Designing an antibody against a Halomarina HTH domain-containing protein

The target is an HTH domain-containing protein from unclassified Halomarina, possibly a single domain of it: MTDSAHSETVELYVRSLTASERQVRLDETLDRLARLEAAGELDDVTVHVWGEGVCLSGPAAETPVGRDIRGTVDEFREWAASSDVDLVGFERREARSMLTDECHENLRLPALALAHRTDGDLAFVAPCADGDGCRSVGDHLDSLEGAGEDPEHSSTTAKVSIRAD

The starting antibody Fv, numbered sequentially along each chain, is: VH: QVQLKESGPGLVAPSQSLSITCTVSGFSLTNFSVNWVRQPPGKGLEWLGMIRKRGTTDYNSALKSRLSISKDNSKSQVFLKMNSLHTDDTARYYCARRQLQIMDYWGQGTTLTVSS VL: DIQMTQSPASLSASVGETVTITCRASGNVQELVAWYQQKQGKSPQLLVYYASNLADGVPSRFSGSGSGTQYSLKINSLQPEDFGSYYCQHSGYYPWTFGGGTKLEIK

Structure prediction before any mutation:
């Protein structure tokens, strides 16, 4: 819980930000988030690089970055349980093929994930799925982009977008 | 068109307090967060803290006890207040706009000299 | 706190040369690295964000790269307007910190 005034914030989790490892989908997602932030729909957007996976057991599991990532995943799992949904893209794997003997079990992380918080409390995590379907990062952004507009004109209404170049 | 401009007293005695004002134009403080950064003469840059759209703040932990950042959205102004000034606080002070953990536009800076 | 160790502190080069400035973080900063140019007496100006993305209006002779703890800024075919100081900065964790700077001078 923050001591701040009301806030709507988003954390975007990605495997890499470098051009050699970026994909068109990541660039589009960042542009959409920047527009939402500039329009006042989101009070803060932060980007977090978590790689392809995190070590769950063995000597390599004891890094500060690893602990932070596992703590974040634990929070997402608690939210998913209380919301009766499943997280998508989090897969336990035996880690022998990509590591020295320092990591015994690895958790594969999704290429793109999003956490949306209201007043510091986790309100939504993507990607997730219920019994009827999956909600992607893109689906959640669609919802946010429509929330501040007249529904009759949501697809055609120009937004005021004053972006720094 | 995006512009930030700092103004302050220029010269202040040690142990006193000061306020530096950042006046912005070309964007709204209700839509963007603002950072403060300083640069002592001949030295590098130091992040001091920021104020978010809705008024929450984060501070450099080393300076937190002496800093306060506030704003007035209707005047398009952000304020940096510092207590218990030391000569080591002599620096050029900048405000900078934040977007996605990026400081994309900077003011020209204002120089504060702390001297007896 | 994460320290950014920037090297070299000073560099002399001629117009037309290619130079590389490096930054080493004391911990993984997750590619949340920006590079700034600061000309004498002026404010810093953003060149690169997210390690490798050029800010709008920055000439393509500038490029950034890196991951983990190692980052670099490369300037191809130096122009007279490129001389000045350069700083790396991370935004991976609070507090945000800058490298010590590199002064690039005409040889």
């Amino acid at each position: 819980m923050t001591d701040s005034a009301h806030s709507e914030t988003v954390e975007l989790y990605v495997r890499s930000l470098t051009a050699s490892e970026r994909q068109v989908r990541l660039d589009e997602t960042l542009d959409r988030l920047a527009r939402l932030e500039a329009a006042g729909e989101l009070d803060d957007v932060t980007v977090h690089v978590w790689g392809e996976g995190v070590c769950l057991s063995g000597p390599a599991a004891e890094t500060p970055v690893g602990r932070d990532i596992r703590g974040t995943v634990d929070e997402f799992r608690e939210w998913a349980a209380s919301s009766d949904v499943d997280l998508v893209g989090f897969e336990r794997r035996e880690a022998r093929s990509m590591l020295t003997d320092e990591c015994h079990e690895n958790l594969r992380l999704p290429a793109l994930a999003l956490a949306h918080r209201t007043d510091g409390d986790l309100a939504f995590v993507a990607p997730c799925a219920d019994g009827d379907g999956c909600r992607s990062v893109g689906d959640h952004l669609d919802s946010l982009e429509g929330a501040g507009e007249d529904p009759e004109h949501s697809s055609t209404t120009a937004k005021v977008s004053i972006r720094a170049d | 068109q995006v512009q930030l401009k700092e103004s302050g007293p220029g010269l202040v005695a040690p142990s006193q307090s000061l306020s530096i004002t950042c006046t912005v134009s070309g964007f709204s403080l209700t839509n963007f967060s603002v950072n403060w950064v300083r640069q002592p003469p001949g030295k590098g840059l130091e992040w001091l803290g920021m104020i978010r759209k809705r008024g929450t703040t984060d501070y450099n932990s080393a300076l937190k006890s002496r800093l306060s950042i506030s704003k007035d959205n209707s005047k398009s102004q952000v304020f940096l207040k510092m207590n218990s000034l030391h000569t080591d606080d002599t620096a050029r002070y900048y405000c900078a706009r934040r977007q996605l953990q990026i400081m994309d536009y900077w003011g020209q800076g204002t120089t504060l000299t702390v001297s007896s | 706190d994460i320290q950014m160790t920037q090297s070299p502190a000073s560099l002399s080069a001629s117009v037309g040369e290619t130079v590389t400035i490096t930054c080493r973080a004391s911990g993984n900063v997750q590619e949340l690295v920006a590079w700034y140019q600061q000309k004498q007496g002026k404010s810093p100006q953003l060149l690169v964000y997210y390690a490798s993305n050029l800010a709008d209006g920055v000439p393509s002779r500038f490029s950034g790269s890196g991951s983990g703890t190692q980052y670099s800024l490369k300037i191809n075919s130096l122009q007279p307007e490129d001389f000045g100081s350069y700083y790396c900065q991370h935004s991976g964790y609070y507090p945000w910190t800058f490298g010590g700077g590199t002064k690039l001078e005409i040889k």

All structures and binding changes described here are computed predictions, not experimental observations.

What happens with light-chain Tyr50Asn? The mutant is predicted to bind far worse than the starting design. Tyr50, in CDR-L2, rests against the target's Leu17 and Leu30, and with asparagine the complex can no longer be modelled reliably. A small polar amide is probably a poor replacement for an aromatic ring between leucines. The starting antibody remains the working design.

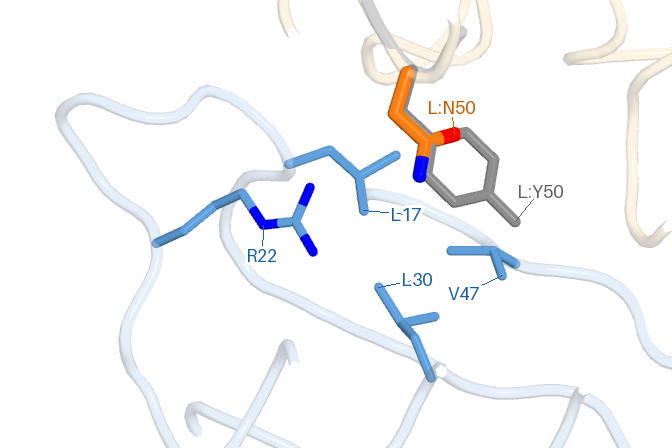
Light-chain Tyr50Asn, laid onto the earlier design's pose near target Leu17, Arg22, Leu30 and Val47, with the old side chain gray, the new one orange and target residues blue. Only one of the repeated predictions is pictured each time, with dashes for its possible hydrogen bonds; some don't hold up in repeat predictions, and the text doesn't count them.

How does heavy-chain Arg54Lys fare together with light-chain Tyr50Pro? This mutant ranks far lower, has no dependable structure and is dropped. Arg54, in CDR-H2, forms a salt bridge with target Asp43, hydrogen-bonds to the His6 backbone and touches Ser7. Lysine keeps the charge but has fewer hydrogen-bond donors, while proline removes the Tyr50 ring and constrains the loop. Either substitution could be responsible.

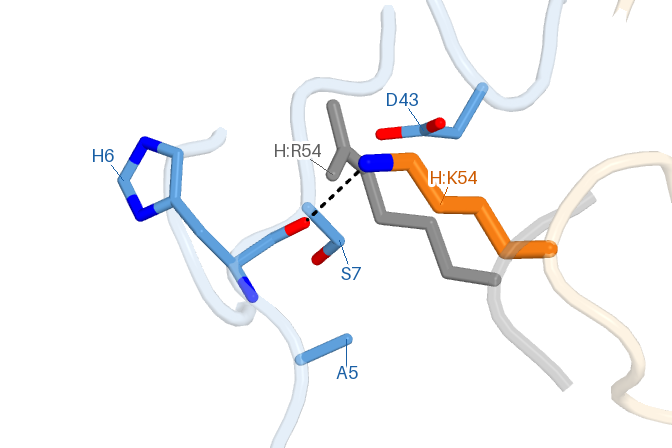
Heavy-chain Arg54Lys beside target Ala5, His6, Ser7 and Asp43.

What about heavy-chain Arg97Ser, at the base of CDR-H3? Predicted binding is essentially unchanged. Neither side chain keeps a steady hold on the target, which may be why losing the charge matters so little. Light-chain Ala55 and Asp56 gain contact with target Arg163, to no evident advantage, and the working design keeps Arg97.

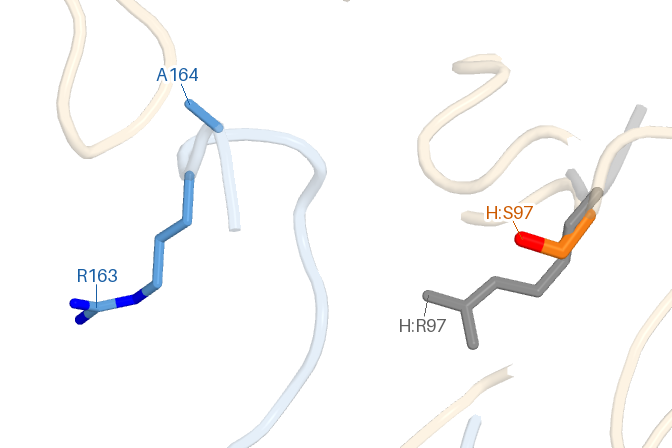
Heavy-chain Arg97Ser with target Arg163 and Ala164.

Does light-chain Tyr93Phe make a difference? The mutant ranks about level with the working design. Tyr93, in CDR-L3, only grazes target Val65 and Asp68, and phenylalanine just brushes Asp68. The hydroxyl seems to contribute little at this edge of the interface, and the substitution is not kept.

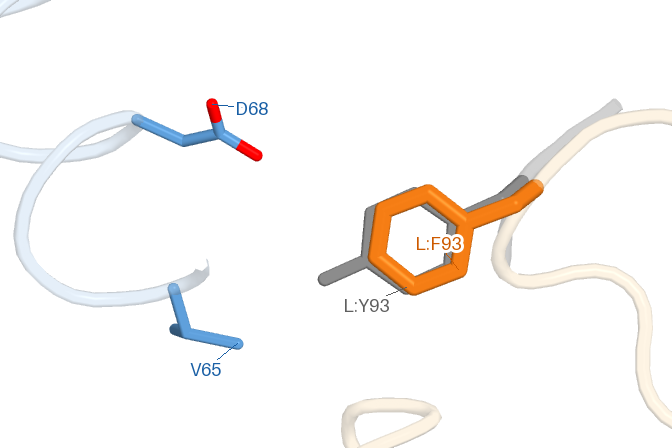
Light-chain Tyr93Phe near target Val65 and Asp68.

What does light-chain Glu31Asn do? It is predicted to impair binding severely. Glu31, in CDR-L1, lies along a target loop, hydrogen-bonding to Ser16 and to the backbone of Leu17 and Thr18. The mutant cannot be placed on the target with confidence. Asparagine is shorter and uncharged, so it probably cannot reproduce the way the carboxylate accepts these bonds. Glu31 stays.

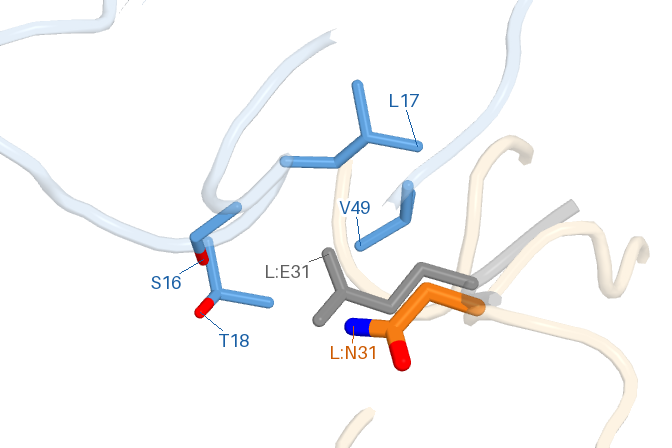
Light-chain Glu31Asn with target Ser16, Leu17, Thr18 and Val49.

How about heavy-chain Asp104Phe, in CDR-H3? This substitution is predicted to boost binding. The aspartate has no steady target contact, whereas the phenylalanine lightly touches Ile162 and Arg163 in the target's C-terminal tail. Heavy-chain Arg97 also gains a salt bridge to target Asp165, heavy-chain Leu100 meets Ile162, and light-chain Asp56 meets Arg163. The benefit may come more from this wider engagement of the tail than from the ring itself. The mutant becomes the working design.

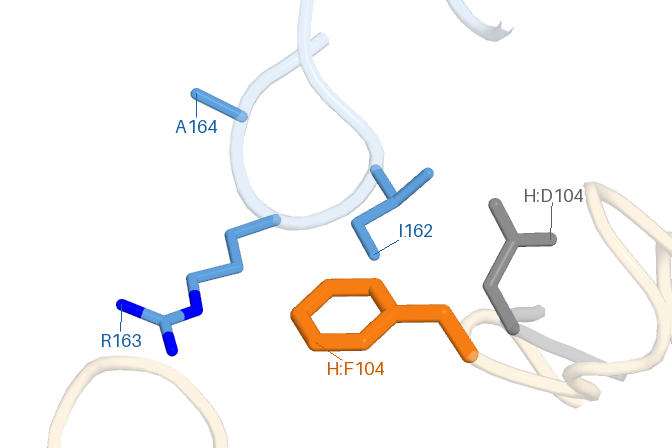
Heavy-chain Asp104Phe beside target Ile162, Arg163 and Ala164.

What follows from combining light-chain Tyr49Ala and Ser52Phe? Predicted binding falls steeply, and the modelled complex becomes unreliable. Tyr49, a framework residue, lies against target Ile162 and Arg163, while Ser52, in CDR-L2, hydrogen-bonds to the target's Ala19 backbone. Alanine removes a broad contact surface, and phenylalanine replaces a small hydrogen-bonding group with a bulky ring. Their effects cannot be separated, and neither is kept.

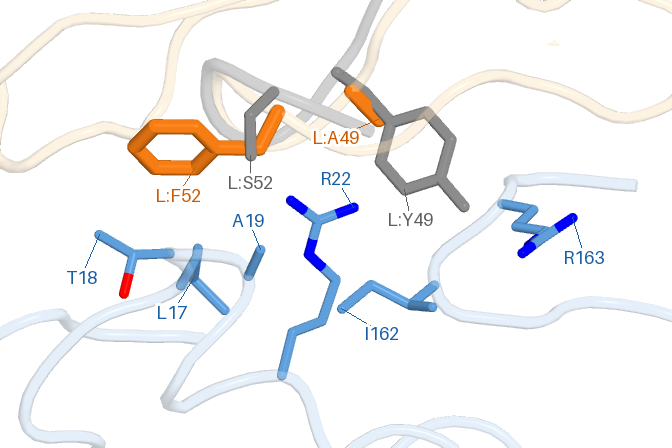
Light-chain Tyr49Ala and Ser52Phe with target Leu17, Thr18, Ala19, Arg22, Ile162 and Arg163.

And light-chain Ser52Leu on its own? It is predicted to diminish binding. The hydrogen bond to the target's Ala19 backbone gives way to a contact with Thr18. In this setting, the nonpolar contact apparently does not repay the lost bond, so the working design is unchanged.

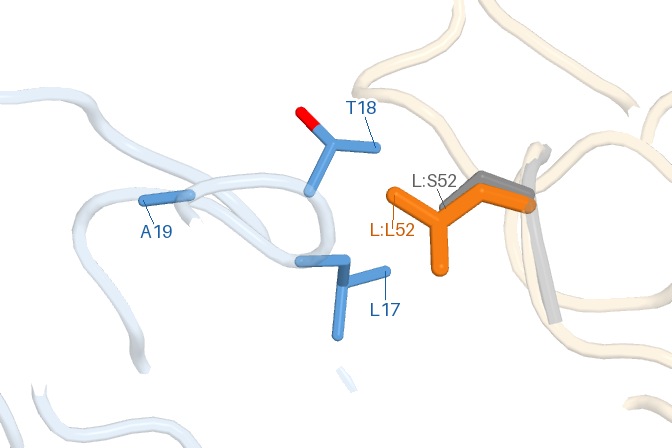
Light-chain Ser52Leu next to target Leu17, Thr18 and Ala19.

What comes of light-chain Tyr50Ile with Asp56Gln? The pair ranks much lower, yields no trustworthy structure and is discarded. Isoleucine is hydrophobic, but lacks the flat ring that Tyr50 sets against target Leu17 and Leu30. Glutamine removes a negative charge beside target Arg163. Every mutant lacking Tyr50 has done badly, which suggests that the ring matters, although Asp56Gln may share the blame here.

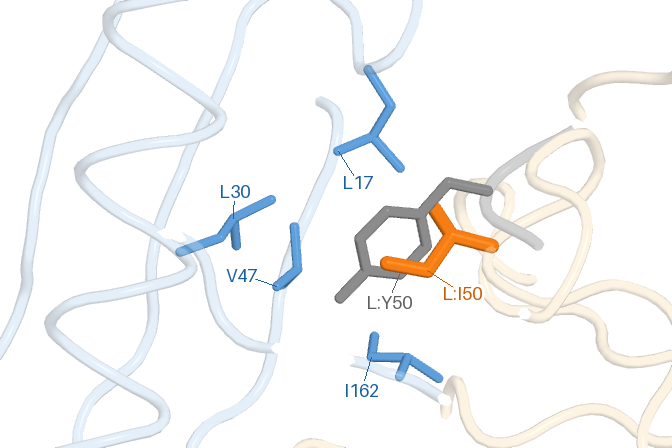
Light-chain Tyr50Ile with target Leu17, Leu30, Val47 and Ile162.

How do heavy-chain Gln99Leu and light-chain Asn53Arg fare together? The mutant is predicted to bind better. Gln99, in CDR-H3, hydrogen-bonds to the target's Ala34 backbone and touches Ile162; leucine instead settles against Ala34, Glu37 and Ala38, an alanine-rich helix face that suits a nonpolar side chain. Asn53, in CDR-L2, makes only glancing contacts, whereas the longer arginine forms a salt bridge with target Asp27, hydrogen-bonds to the Leu17 backbone and touches Ala19. Heavy-chain Leu100 also gains contact with target Leu33, and light-chain Tyr50 with Ile162. Either substitution could drive the gain, and both enter the working design.

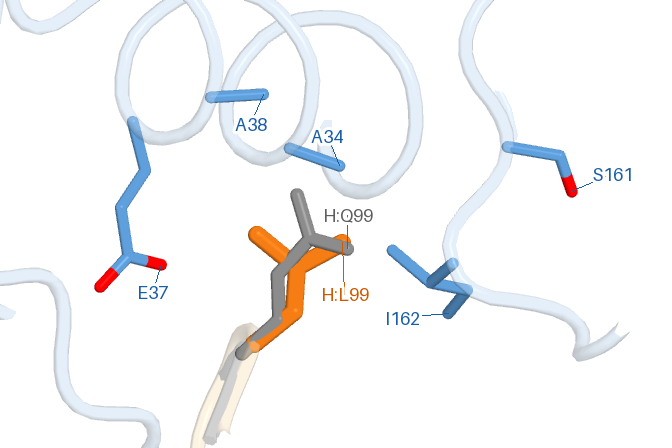
Heavy-chain Gln99Leu with target Ala34, Glu37, Ala38, Ser161 and Ile162.

What is the effect of heavy-chain Arg54Tyr with light-chain Tyr93Lys? Together they are predicted to impair binding greatly. In the working design, Arg54 touches target Ser7 and Asp43; tyrosine retains only Asp43. Neighboring heavy-chain Lys53 gains a salt bridge to Asp43 but loses its hydrogen bond to the target's Glu37 backbone. Lys93 loses the faint contacts with target Val65 and Asp68. Removing a positive charge near Asp43 may hurt, but these modest shifts do not fully explain so large a drop. Neither substitution is kept.

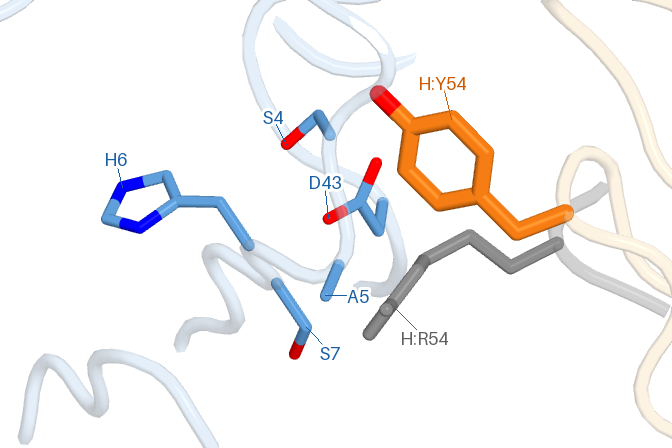
Heavy-chain Arg54Tyr near target Ser4, Ala5, His6, Ser7 and Asp43.

What if heavy-chain Arg54Gly is paired with heavy-chain Tyr105Phe? The mutant ranks lower and is set aside. Glycine, with no side chain, gives up the contacts with target Ser7 and Asp43. At the end of CDR-H3, phenylalanine only skims target Asp165, which the tyrosine rests against. Both substitutions thin the interface, so both may contribute.

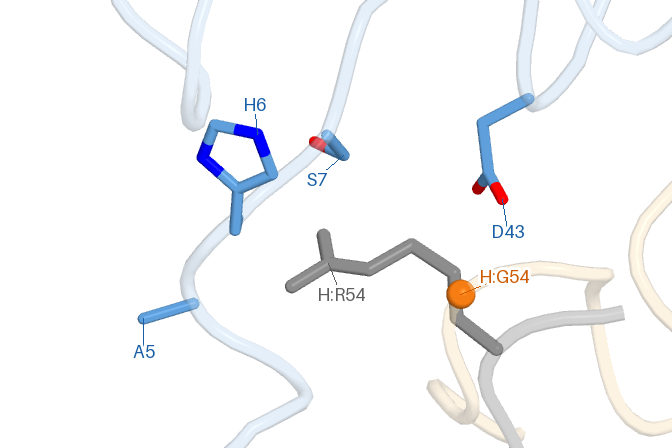
Heavy-chain Arg54Gly with target Ala5, His6, Ser7 and Asp43.

What happens when heavy-chain Phe104Asp is combined with light-chain Ser52Leu? This pair is predicted to improve binding. The restored aspartate still touches target Ile162, while heavy-chain Tyr105 picks up the Arg163 contact that Phe104 made. Ser52 now only grazes target Leu17, Thr18 and Ala19, so leucine has no steady hydrogen bond to sacrifice as it settles against Thr18. Light-chain Glu31 also gains a hydrogen bond to Thr18. Some contacts disappear: heavy-chain Leu100 leaves target Ile162, and light-chain Asn28 and Glu31 leave target Val65 and Val49, respectively.

Earlier comparisons favored Phe104 and Ser52, so the value of these positions seems to depend on their surroundings, which now include heavy-chain Leu99 and light-chain Arg53. Neither substitution can be credited alone, and both pass into the working design.

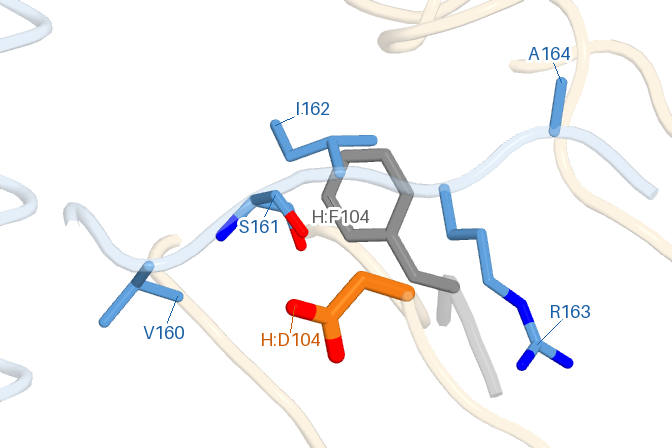
Heavy-chain Phe104Asp beside target Val160, Ser161, Ile162, Arg163 and Ala164.

Do heavy-chain Ser33Ala and light-chain Gln30Phe change anything? Predicted binding stays about the same. Position 33, in CDR-H1, has no steady target contact with either side chain. In CDR-L1, phenylalanine gives up the glutamine's hydrogen bond to the target's Val49 backbone, but touches both Val49 and Val65. Light-chain Asp56 also gains a hydrogen bond to target Ser161. Gains and losses may roughly cancel, and the working design stands.

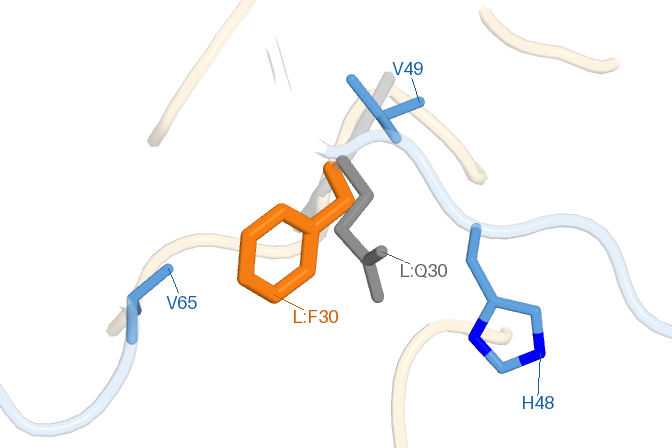
Light-chain Gln30Phe with target His48, Val49 and Val65.

The best design carries heavy-chain Gln99Leu and light-chain Ser52Leu and Asn53Arg, with heavy-chain position 104 back at aspartate. It ranks far higher than the start, and its interface is predicted with confidence.

Its sequence is: VH: QVQLKESGPGLVAPSQSLSITCTVSGFSLTNFSVNWVRQPPGKGLEWLGMIRKRGTTDYNSALKSRLSISKDNSKSQVFLKMNSLHTDDTARYYCARRLLQIMDYWGQGTTLTVSS VL: DIQMTQSPASLSASVGETVTITCRASGNVQELVAWYQQKQGKSPQLLVYYALRLADGVPSRFSGSGSGTQYSLKINSLQPEDFGSYYCQHSGYYPWTFGGGTKLEIK

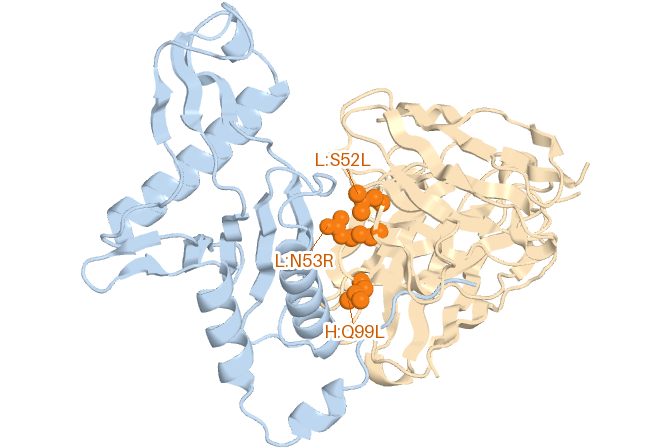
The whole final complex, with the target pale blue, the antibody pale orange and the side chains that differ from the start as orange spheres.

The predictions favor a binder that covers this target's nonpolar patches and pairs with its acidic residues. Light-chain Tyr50 supplies an aromatic ring against target Leu17, Leu30 and Val47, assisted by light-chain Leu32, and heavy-chain Leu99 and Leu100 cover the helix around target Ala34. Positive side chains suit the target's aspartates: heavy-chain Arg54 at Asp43, heavy-chain Arg98 at Asp44 and light-chain Arg53 at Asp27. The target's Ser16 to Thr18 loop favors the long hydrogen-bond acceptor of light-chain Glu31, while heavy-chain Lys53 and Gln101 bond to exposed target backbone. Light-chain Tyr49 and the end of CDR-H3 hold the target's tail around Ile162.

Above all, the predictions argue against replacing light-chain Tyr50 or Glu31. They also counsel keeping heavy-chain Arg54 and light-chain Tyr49, though these are only changed alongside other residues. The substitutions at heavy-chain 33 and 97 and light-chain 30 and 93 bring no predicted gain, and the preferred side chains at heavy-chain 104 and light-chain 52 appear to depend on the rest of the design.